Reshaping a minibinder against a sigma-70 region 2 domain

The binder covers a mostly helical surface on an RNA polymerase sigma-70 region 2 domain-containing protein from Pseudomonadota, where a hydrophobic patch lies among charged and polar side chains. All structures and binding effects described here come from computation, not experiment.

Target sequence: MPLDSETRWLTLAQKGDRVAFQKLLEHHYEMIYQVAYRFTGHSEDAEDITQEVCVGLASKIHAYRGEAKFKTWLYTIIVNACLDGHRKRERQYAQLADYLEYEAHDRAVNHDNAQQVAWLYRELARLKEPFKETAFLVLAEDLSHADVGKILGCSESTISWRMHEIRHKLKALMESDHEG

Starting binder, 63 residues: MENMTIKELFNKFYDLLKEFRKSSDPEEREELKKEAKKAIRLYFYKKFPANGIYPLFRRIFYR

Each mutant is built from, and compared with, the best design so far, called the template. Replacements are always in the binder.

Mutant 1 combines Lys47→Tyr, in helix 2, with Phe61→Tyr, in helix 3. Lys47 forms a salt bridge with target Glu26, while Phe61 has no steady partner. What do two tyrosines do?

Result: Predicted binding is improved, and this becomes the template. The binder shifts, Tyr47 hydrogen-bonds to and rests against target Glu26, and the Tyr61 backbone hydrogen-bonds to target Arg38. Binder Phe13, Phe44 and Phe57 find new packing, though Phe44 leaves target Cys54. Either replacement could be responsible.

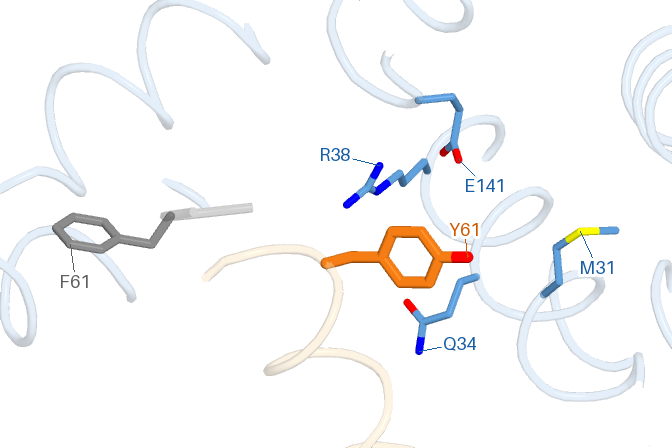
Phe61→Tyr near target Gln34 and Arg38, with the old binder overlaid on the new pose, the old side chain gray, the new orange and target residues blue. Each close-up shows one of several predicted models, with close polar atoms joined by dashes; the discussion ignores those that don't recur across predictions.

Mutant 2 makes Lys37→Val and Ile40→Val in helix 2. Lys37 pairs with target Asp48 and Glu52, and Ile40 lies against target Gln51 and Cys54. How do valines fare?

Result: A predicted loss. Both valines touch only target Gln51. Losing the salt bridges is the likely cost, since valine offers the acids no charge.

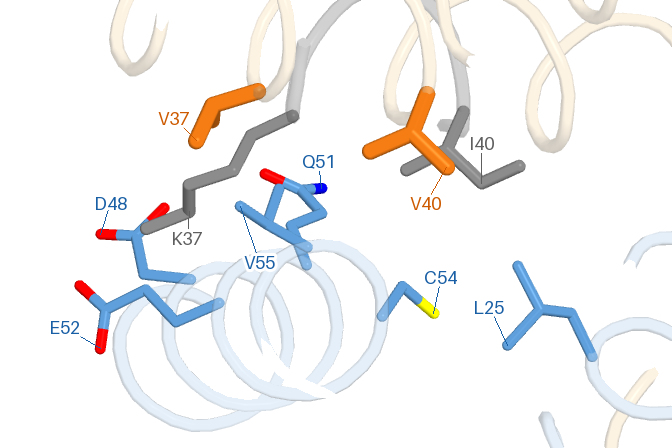
Lys37→Val and Ile40→Val by target Asp48, Gln51, Glu52 and Cys54.

Mutant 3 pairs Lys37→Val with Phe10→Trp in helix 1, where the ring sits among target Arg18, Phe21, Gln22 and Leu25. What follows?

Result: Predicted binding is reduced. Trp10 keeps those partners, but the salt bridges go, the binder moves, and its Phe13 leaves target Phe21 and Cys54. Val37, shared with mutant 2, is the main suspect.

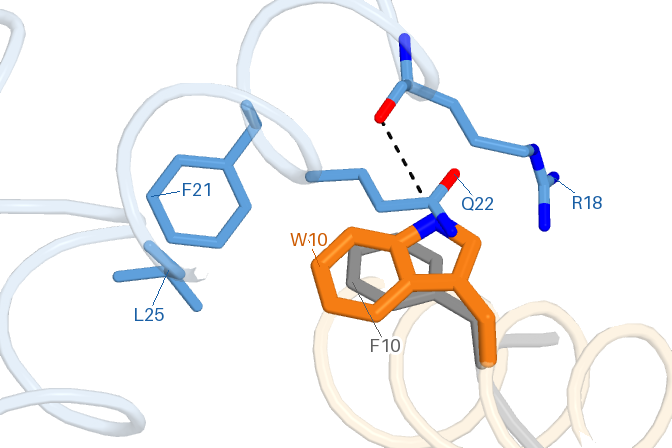
Phe10→Trp among target Arg18, Phe21, Gln22 and Leu25.

Mutant 4 carries Phe10→Met, Phe13→Trp, Lys37→Arg and Tyr47→Phe. Both phenylalanines touch target Phe21 and Leu25, Lys37 meets the acidic pair, and Tyr47 bonds to target Glu26. Are related side chains interchangeable here?

Result: The mutant is far inferior by the score, with no reliable placement on the target. Altering both neighboring rings may spoil their fit, but no replacement is isolated.

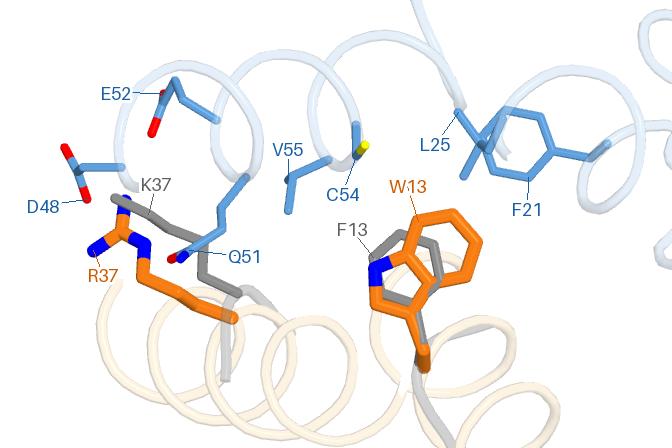
Phe13→Trp and Lys37→Arg, overlaid on the template pose, near target Phe21, Leu25, Asp48 and Glu52.

Mutant 5 has Asp15→Glu, Ala36→Leu, Lys37→Leu and Phe48→Trp. The original residues respectively pair with target Arg18, graze Val55, bridge Asp48 and Glu52, and lean on Tyr29. What is the combined effect?

Result: The predicted loss is large, and the binding arrangement is uncertain. Leu37 cannot form salt bridges, and extra bulk elsewhere may add crowding.

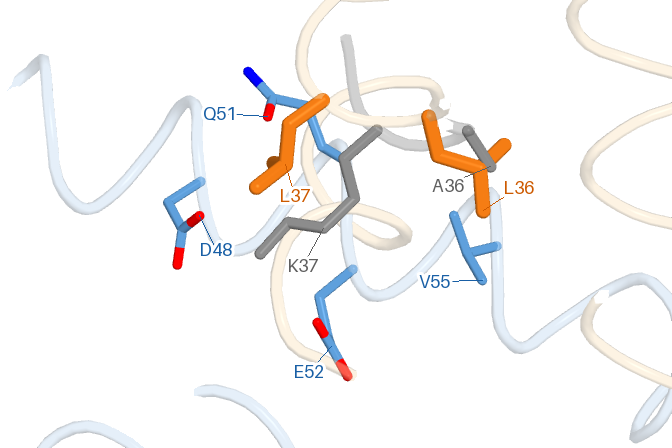
Lys37→Leu and Ala36→Leu, overlaid on the template pose, by target Asp48, Glu52 and Val55.

Mutant 6 makes Phe10→Leu and Phe44→Leu. These rings, from helices 1 and 2, both touch target Leu25, and Phe44 also covers target Glu26 and Tyr29. Can leucine stand in?

Result: Predicted binding is sharply reduced, with no trustworthy pose. Hydrophobicity alone seems insufficient, and at least one position probably needs a broad ring.

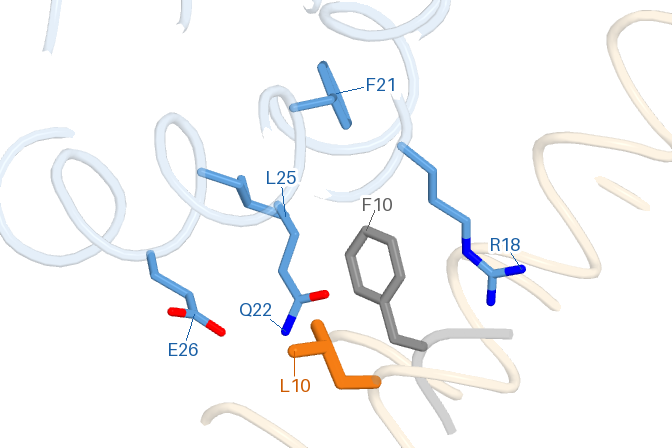
Phe10→Leu beside target Arg18, Phe21 and Leu25.

Mutant 7 brings Tyr14→Phe, Tyr43→Phe, Phe44→Ile and Ile53→Thr. Tyr14 hydrogen-bonds to the target Gly16 backbone and Tyr43 to target Gln22 and Glu26. Phe44 covers target Leu25, and loop residue Ile53 has no lasting contact. How does it compare?

Result: It is far inferior by the score and cannot be placed with confidence. Two hydroxyls disappear, but the missing ring at 44, shared with mutant 6, may matter more.

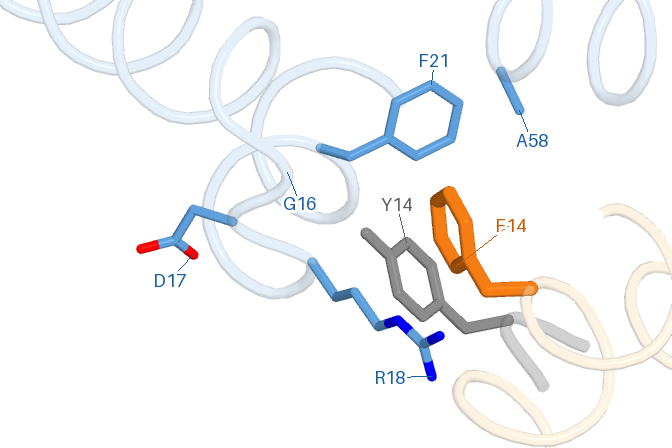
Tyr14→Phe near target Gly16, Arg18 and Phe21.

Mutant 8 introduces Phe13→Glu and Leu17→Lys in helix 1. Both original residues touch target Val55, and Phe13 also reaches target Phe21, Leu25 and Cys54. What do charges do here?

Result: A large predicted loss, without a dependable pose. Burying charges against nonpolar side chains probably strips away their water with little compensation.

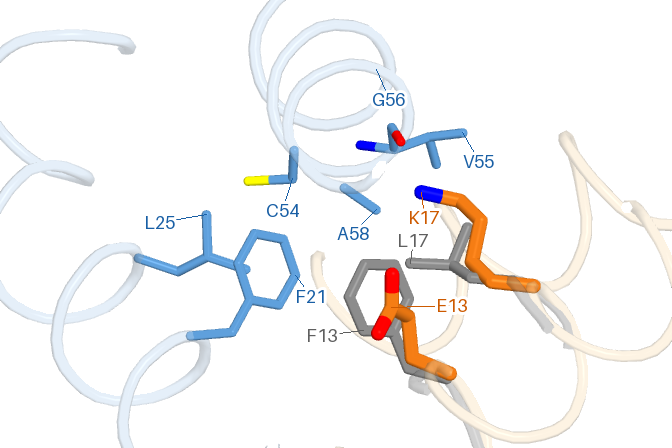
Phe13→Glu and Leu17→Lys, overlaid on the template pose, facing target Leu25, Cys54 and Val55.

Mutant 9 makes Tyr54→Leu, in a loop with no steady partner, and Arg58→Pro, in helix 3, where the arginine brushes target Tyr37. What happens at this edge?

Result: Predicted binding is essentially unchanged, so the template stays. Pro58 settles against target Tyr33 and Tyr37, and binder Leu56 meets target Glu30, while binder Phe57 leaves target Tyr29. These changes may cancel.

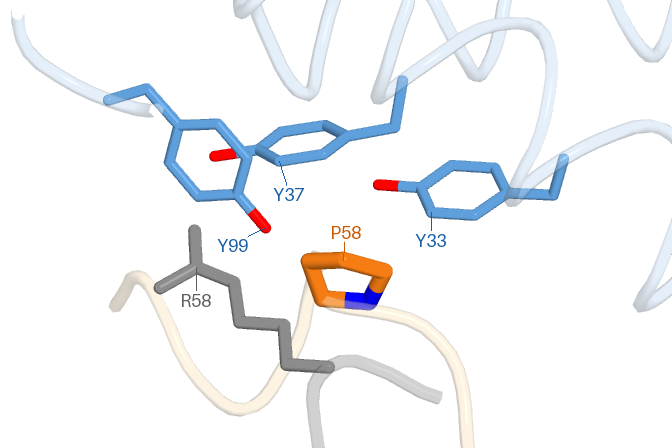
Arg58→Pro by target Tyr33 and Tyr37, with the old binder overlaid on the new pose.

Mutant 10 combines Phe10→Val, Asn11→His, Lys37→Asn and Ile40→Val. Phe10 touches target Arg18, to which Asn11 hydrogen-bonds, while Lys37 and Ile40 adjoin target Gln51. How does this set perform?

Result: Predicted binding is greatly reduced, and no convincing pose emerges. Removing both the ring at 10 and the charge at 37 plausibly weakens two separate anchors.

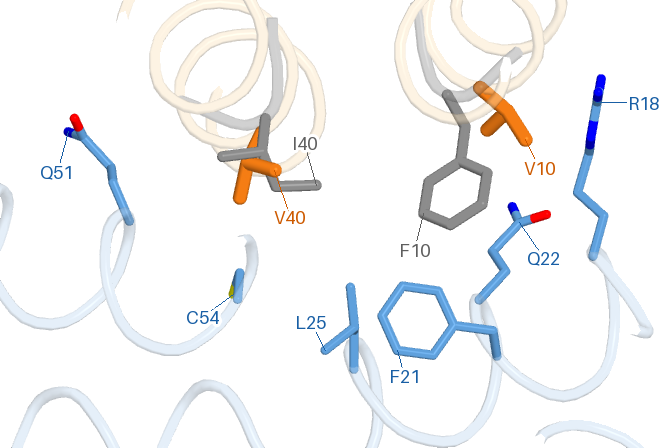
Phe10→Val and Ile40→Val, overlaid on the template pose, near target Phe21, Leu25, Gln51 and Cys54.

Mutant 11 makes Ile40→Leu, against target Gln51 and Cys54, and Tyr47→Ala, at the hydrogen bond to target Glu26. What is the effect?

Result: The predicted loss is large. Leu40 keeps its partners, but Ala47 has none. The binder shifts, its Phe13 leaving target Cys54 and its Phe57 leaving target Tyr29. Alanine is probably too short to reach Glu26, though leucine's shape could contribute.

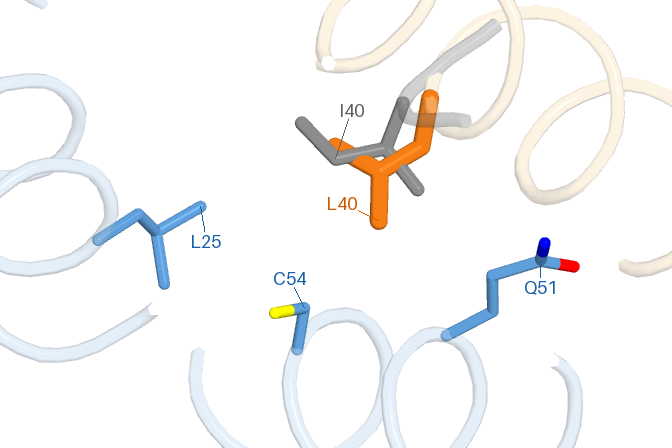
Ile40→Leu beside target Leu25, Gln51 and Cys54.

Mutant 12 carries Phe10→Leu, Tyr47→Gln, Tyr54→Gln and Arg58→Met. Phe10 touches target Phe21 and Leu25, Tyr47 bonds to target Glu26, and the other two make little or no contact. Where does it stand?

Result: Far inferior by the score, it has no reliable pose. Leu10 recurs from mutant 6, which suggests, without proving, that this position needs a ring.

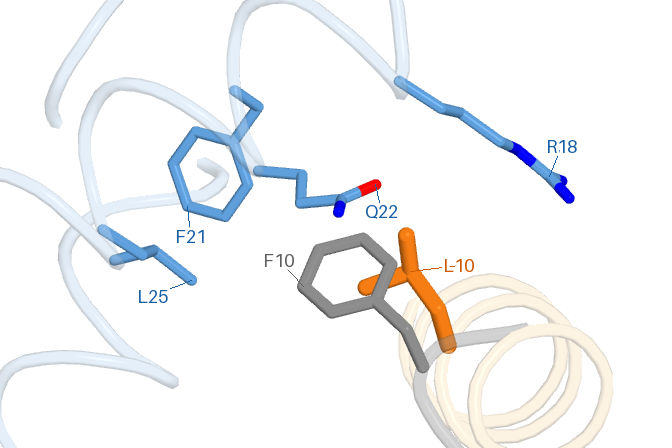
Phe10→Leu among target Arg18, Phe21, Gln22 and Leu25.

Mutant 13 has Arg21→Ala, Lys37→Leu, Tyr54→Leu and Tyr62→Asn. Arg21 skims target Ala58, Lys37 pairs with target Asp48 and Glu52, Tyr54 has no regular partner, and Tyr62 rests on target Arg107. What changes?

Result: Predicted binding is reduced. Leu37 lies against target Gln51, Glu52 and Val55, the other new residues make no lasting contact, and the binder shifts. Nonpolar packing apparently does not repay the lost salt bridges.

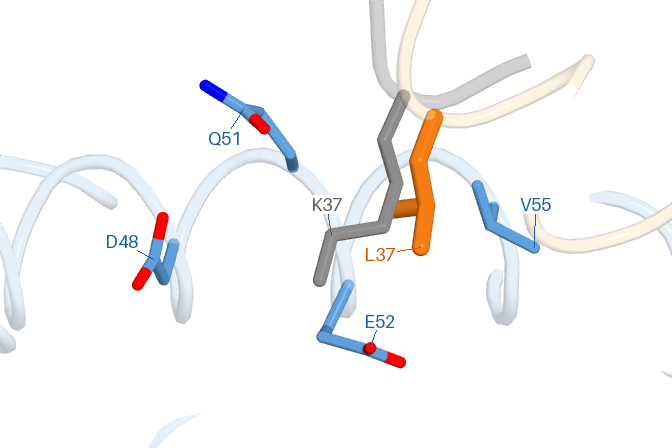
Lys37→Leu by target Asp48, Gln51, Glu52 and Val55.

Mutant 14 joins Phe10→Trp and Ile40→Val, at the sites by target Phe21 and Cys54 respectively, to Phe57→Ser and Ile60→Arg in helix 3. Phe57 covers target Tyr29, Glu30 and Tyr33, while Ile60 has no steady contact. How does it fare?

Result: A predicted gain, making this the template. Trp10 and Val40 keep their predecessors' partners, Ser57 only grazes target Tyr33, Arg60 finds no partner, and binder Phe13 leaves target Phe21. The contacts do not explain the gain. Still, Trp10 and Val40 are tolerated here with Lys37 intact, which points further to Val37 in mutants 2 and 3.

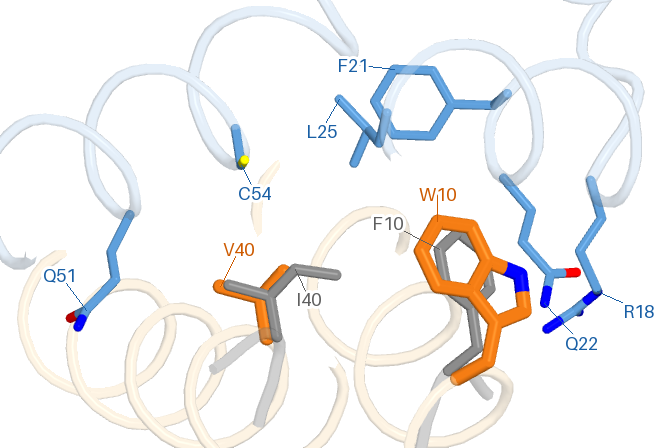
Phe10→Trp and Ile40→Val near target Phe21, Leu25, Gln51 and Cys54.

Mutant 15 makes Ala36→Glu, Val40→Ala, Phe48→Tyr and Arg63→Ser. The first three positions respectively brush target Val55, touch Gln51 and Cys54, and lean on Tyr29, while Arg63 has no steady partner. What follows?

Result: Predicted binding is heavily reduced, and placement is uncertain. Ala40 may leave a gap, and Glu36 may sit poorly near target Val55 and Glu52.

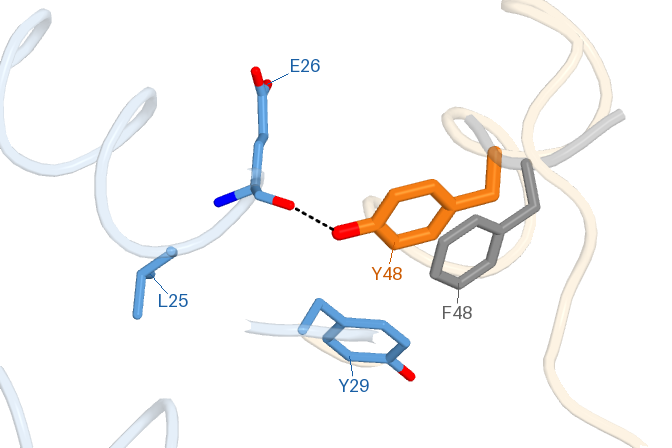
Phe48→Tyr near target Leu25, Glu26 and Tyr29.

Mutant 16 carries Tyr14→Ser, Lys18→His, Tyr47→Lys and Ser57→Gly. Tyr14 contacts target Gly16, Arg18 and Phe21, and Lys18 sits near the similarly charged Arg18. Tyr47 rests on target Glu26, and Ser57 grazes target Tyr33. What is the balance?

Result: The two are about level by the score, and the template stays. The binder shifts, Ser14 touches only target Arg18, and binder Trp10 and Asn11 lose their contacts with it. Lys47 regains its salt bridge, which, along with less repulsion at His18, may offset these losses.

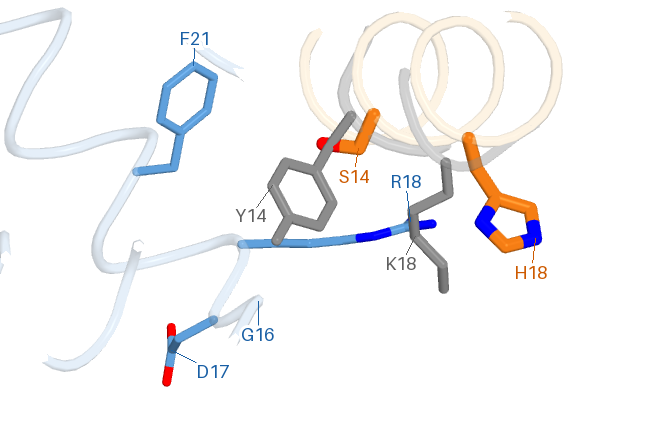
Tyr14→Ser and Lys18→His near target Gly16, Arg18 and Phe21.

Mutant 17 makes Lys33→Arg and Tyr43→Phe in helix 2. Lys33 pairs with target Glu52 and touches target Val55, while Tyr43 hydrogen-bonds to target Gln22 and Glu26. What do these replacements do?

Result: Predicted binding is about unchanged, and neither is kept. Arg33 preserves the salt bridge, Phe43 lies against both former partners, and binder Tyr47 hydrogen-bonds to target Glu26. The hydroxyl at 43 therefore seems dispensable.

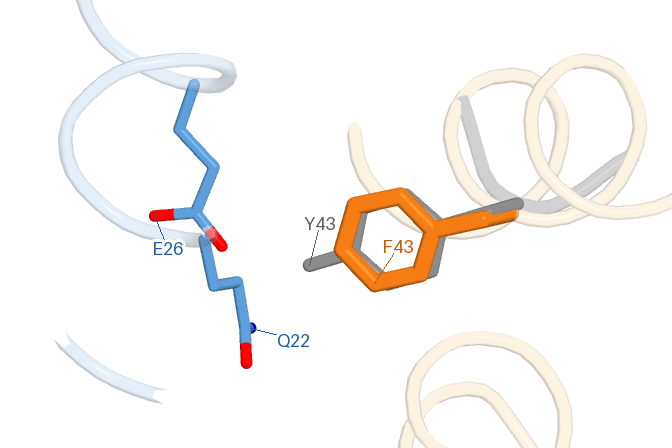
Tyr43→Phe beside target Gln22 and Glu26.

The best design is mutant 14, far superior to the start by the score and with a confidently modelled interface. It carries Phe10→Trp, Ile40→Val, Lys47→Tyr, Phe57→Ser, Ile60→Arg and Phe61→Tyr.

Final binder: MENMTIKELWNKFYDLLKEFRKSSDPEEREELKKEAKKAVRLYFYKYFPANGIYPLSRRRYYR

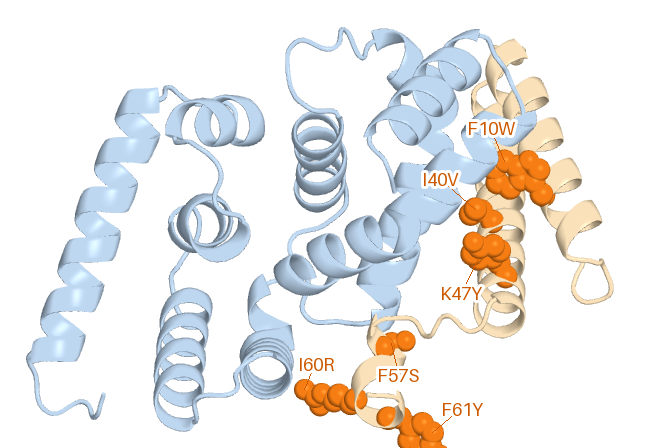
The final complex, with the target pale blue, the binder pale orange and side chains that differ from the start as orange spheres.

The predictions favor aromatic rings at binder positions 10, 13 and 44 around target Leu25, with leucine at 17 against target Val55 and isoleucine or valine at 40 against target Cys54. They favor positive charge facing target Asp48 and Glu52, from lysine at 37 and lysine or arginine at 33. Target Glu26 suits a ring at binder position 43 and tyrosine or lysine at 47. Binder positions 14, 54, 57 and 58 appear more forgiving.

Although these lessons rest on combined replacements, the predictions argue against smaller side chains at 10 or 44, charges at 13 and 17, alanine at 40 or 47, and an uncharged residue at 37.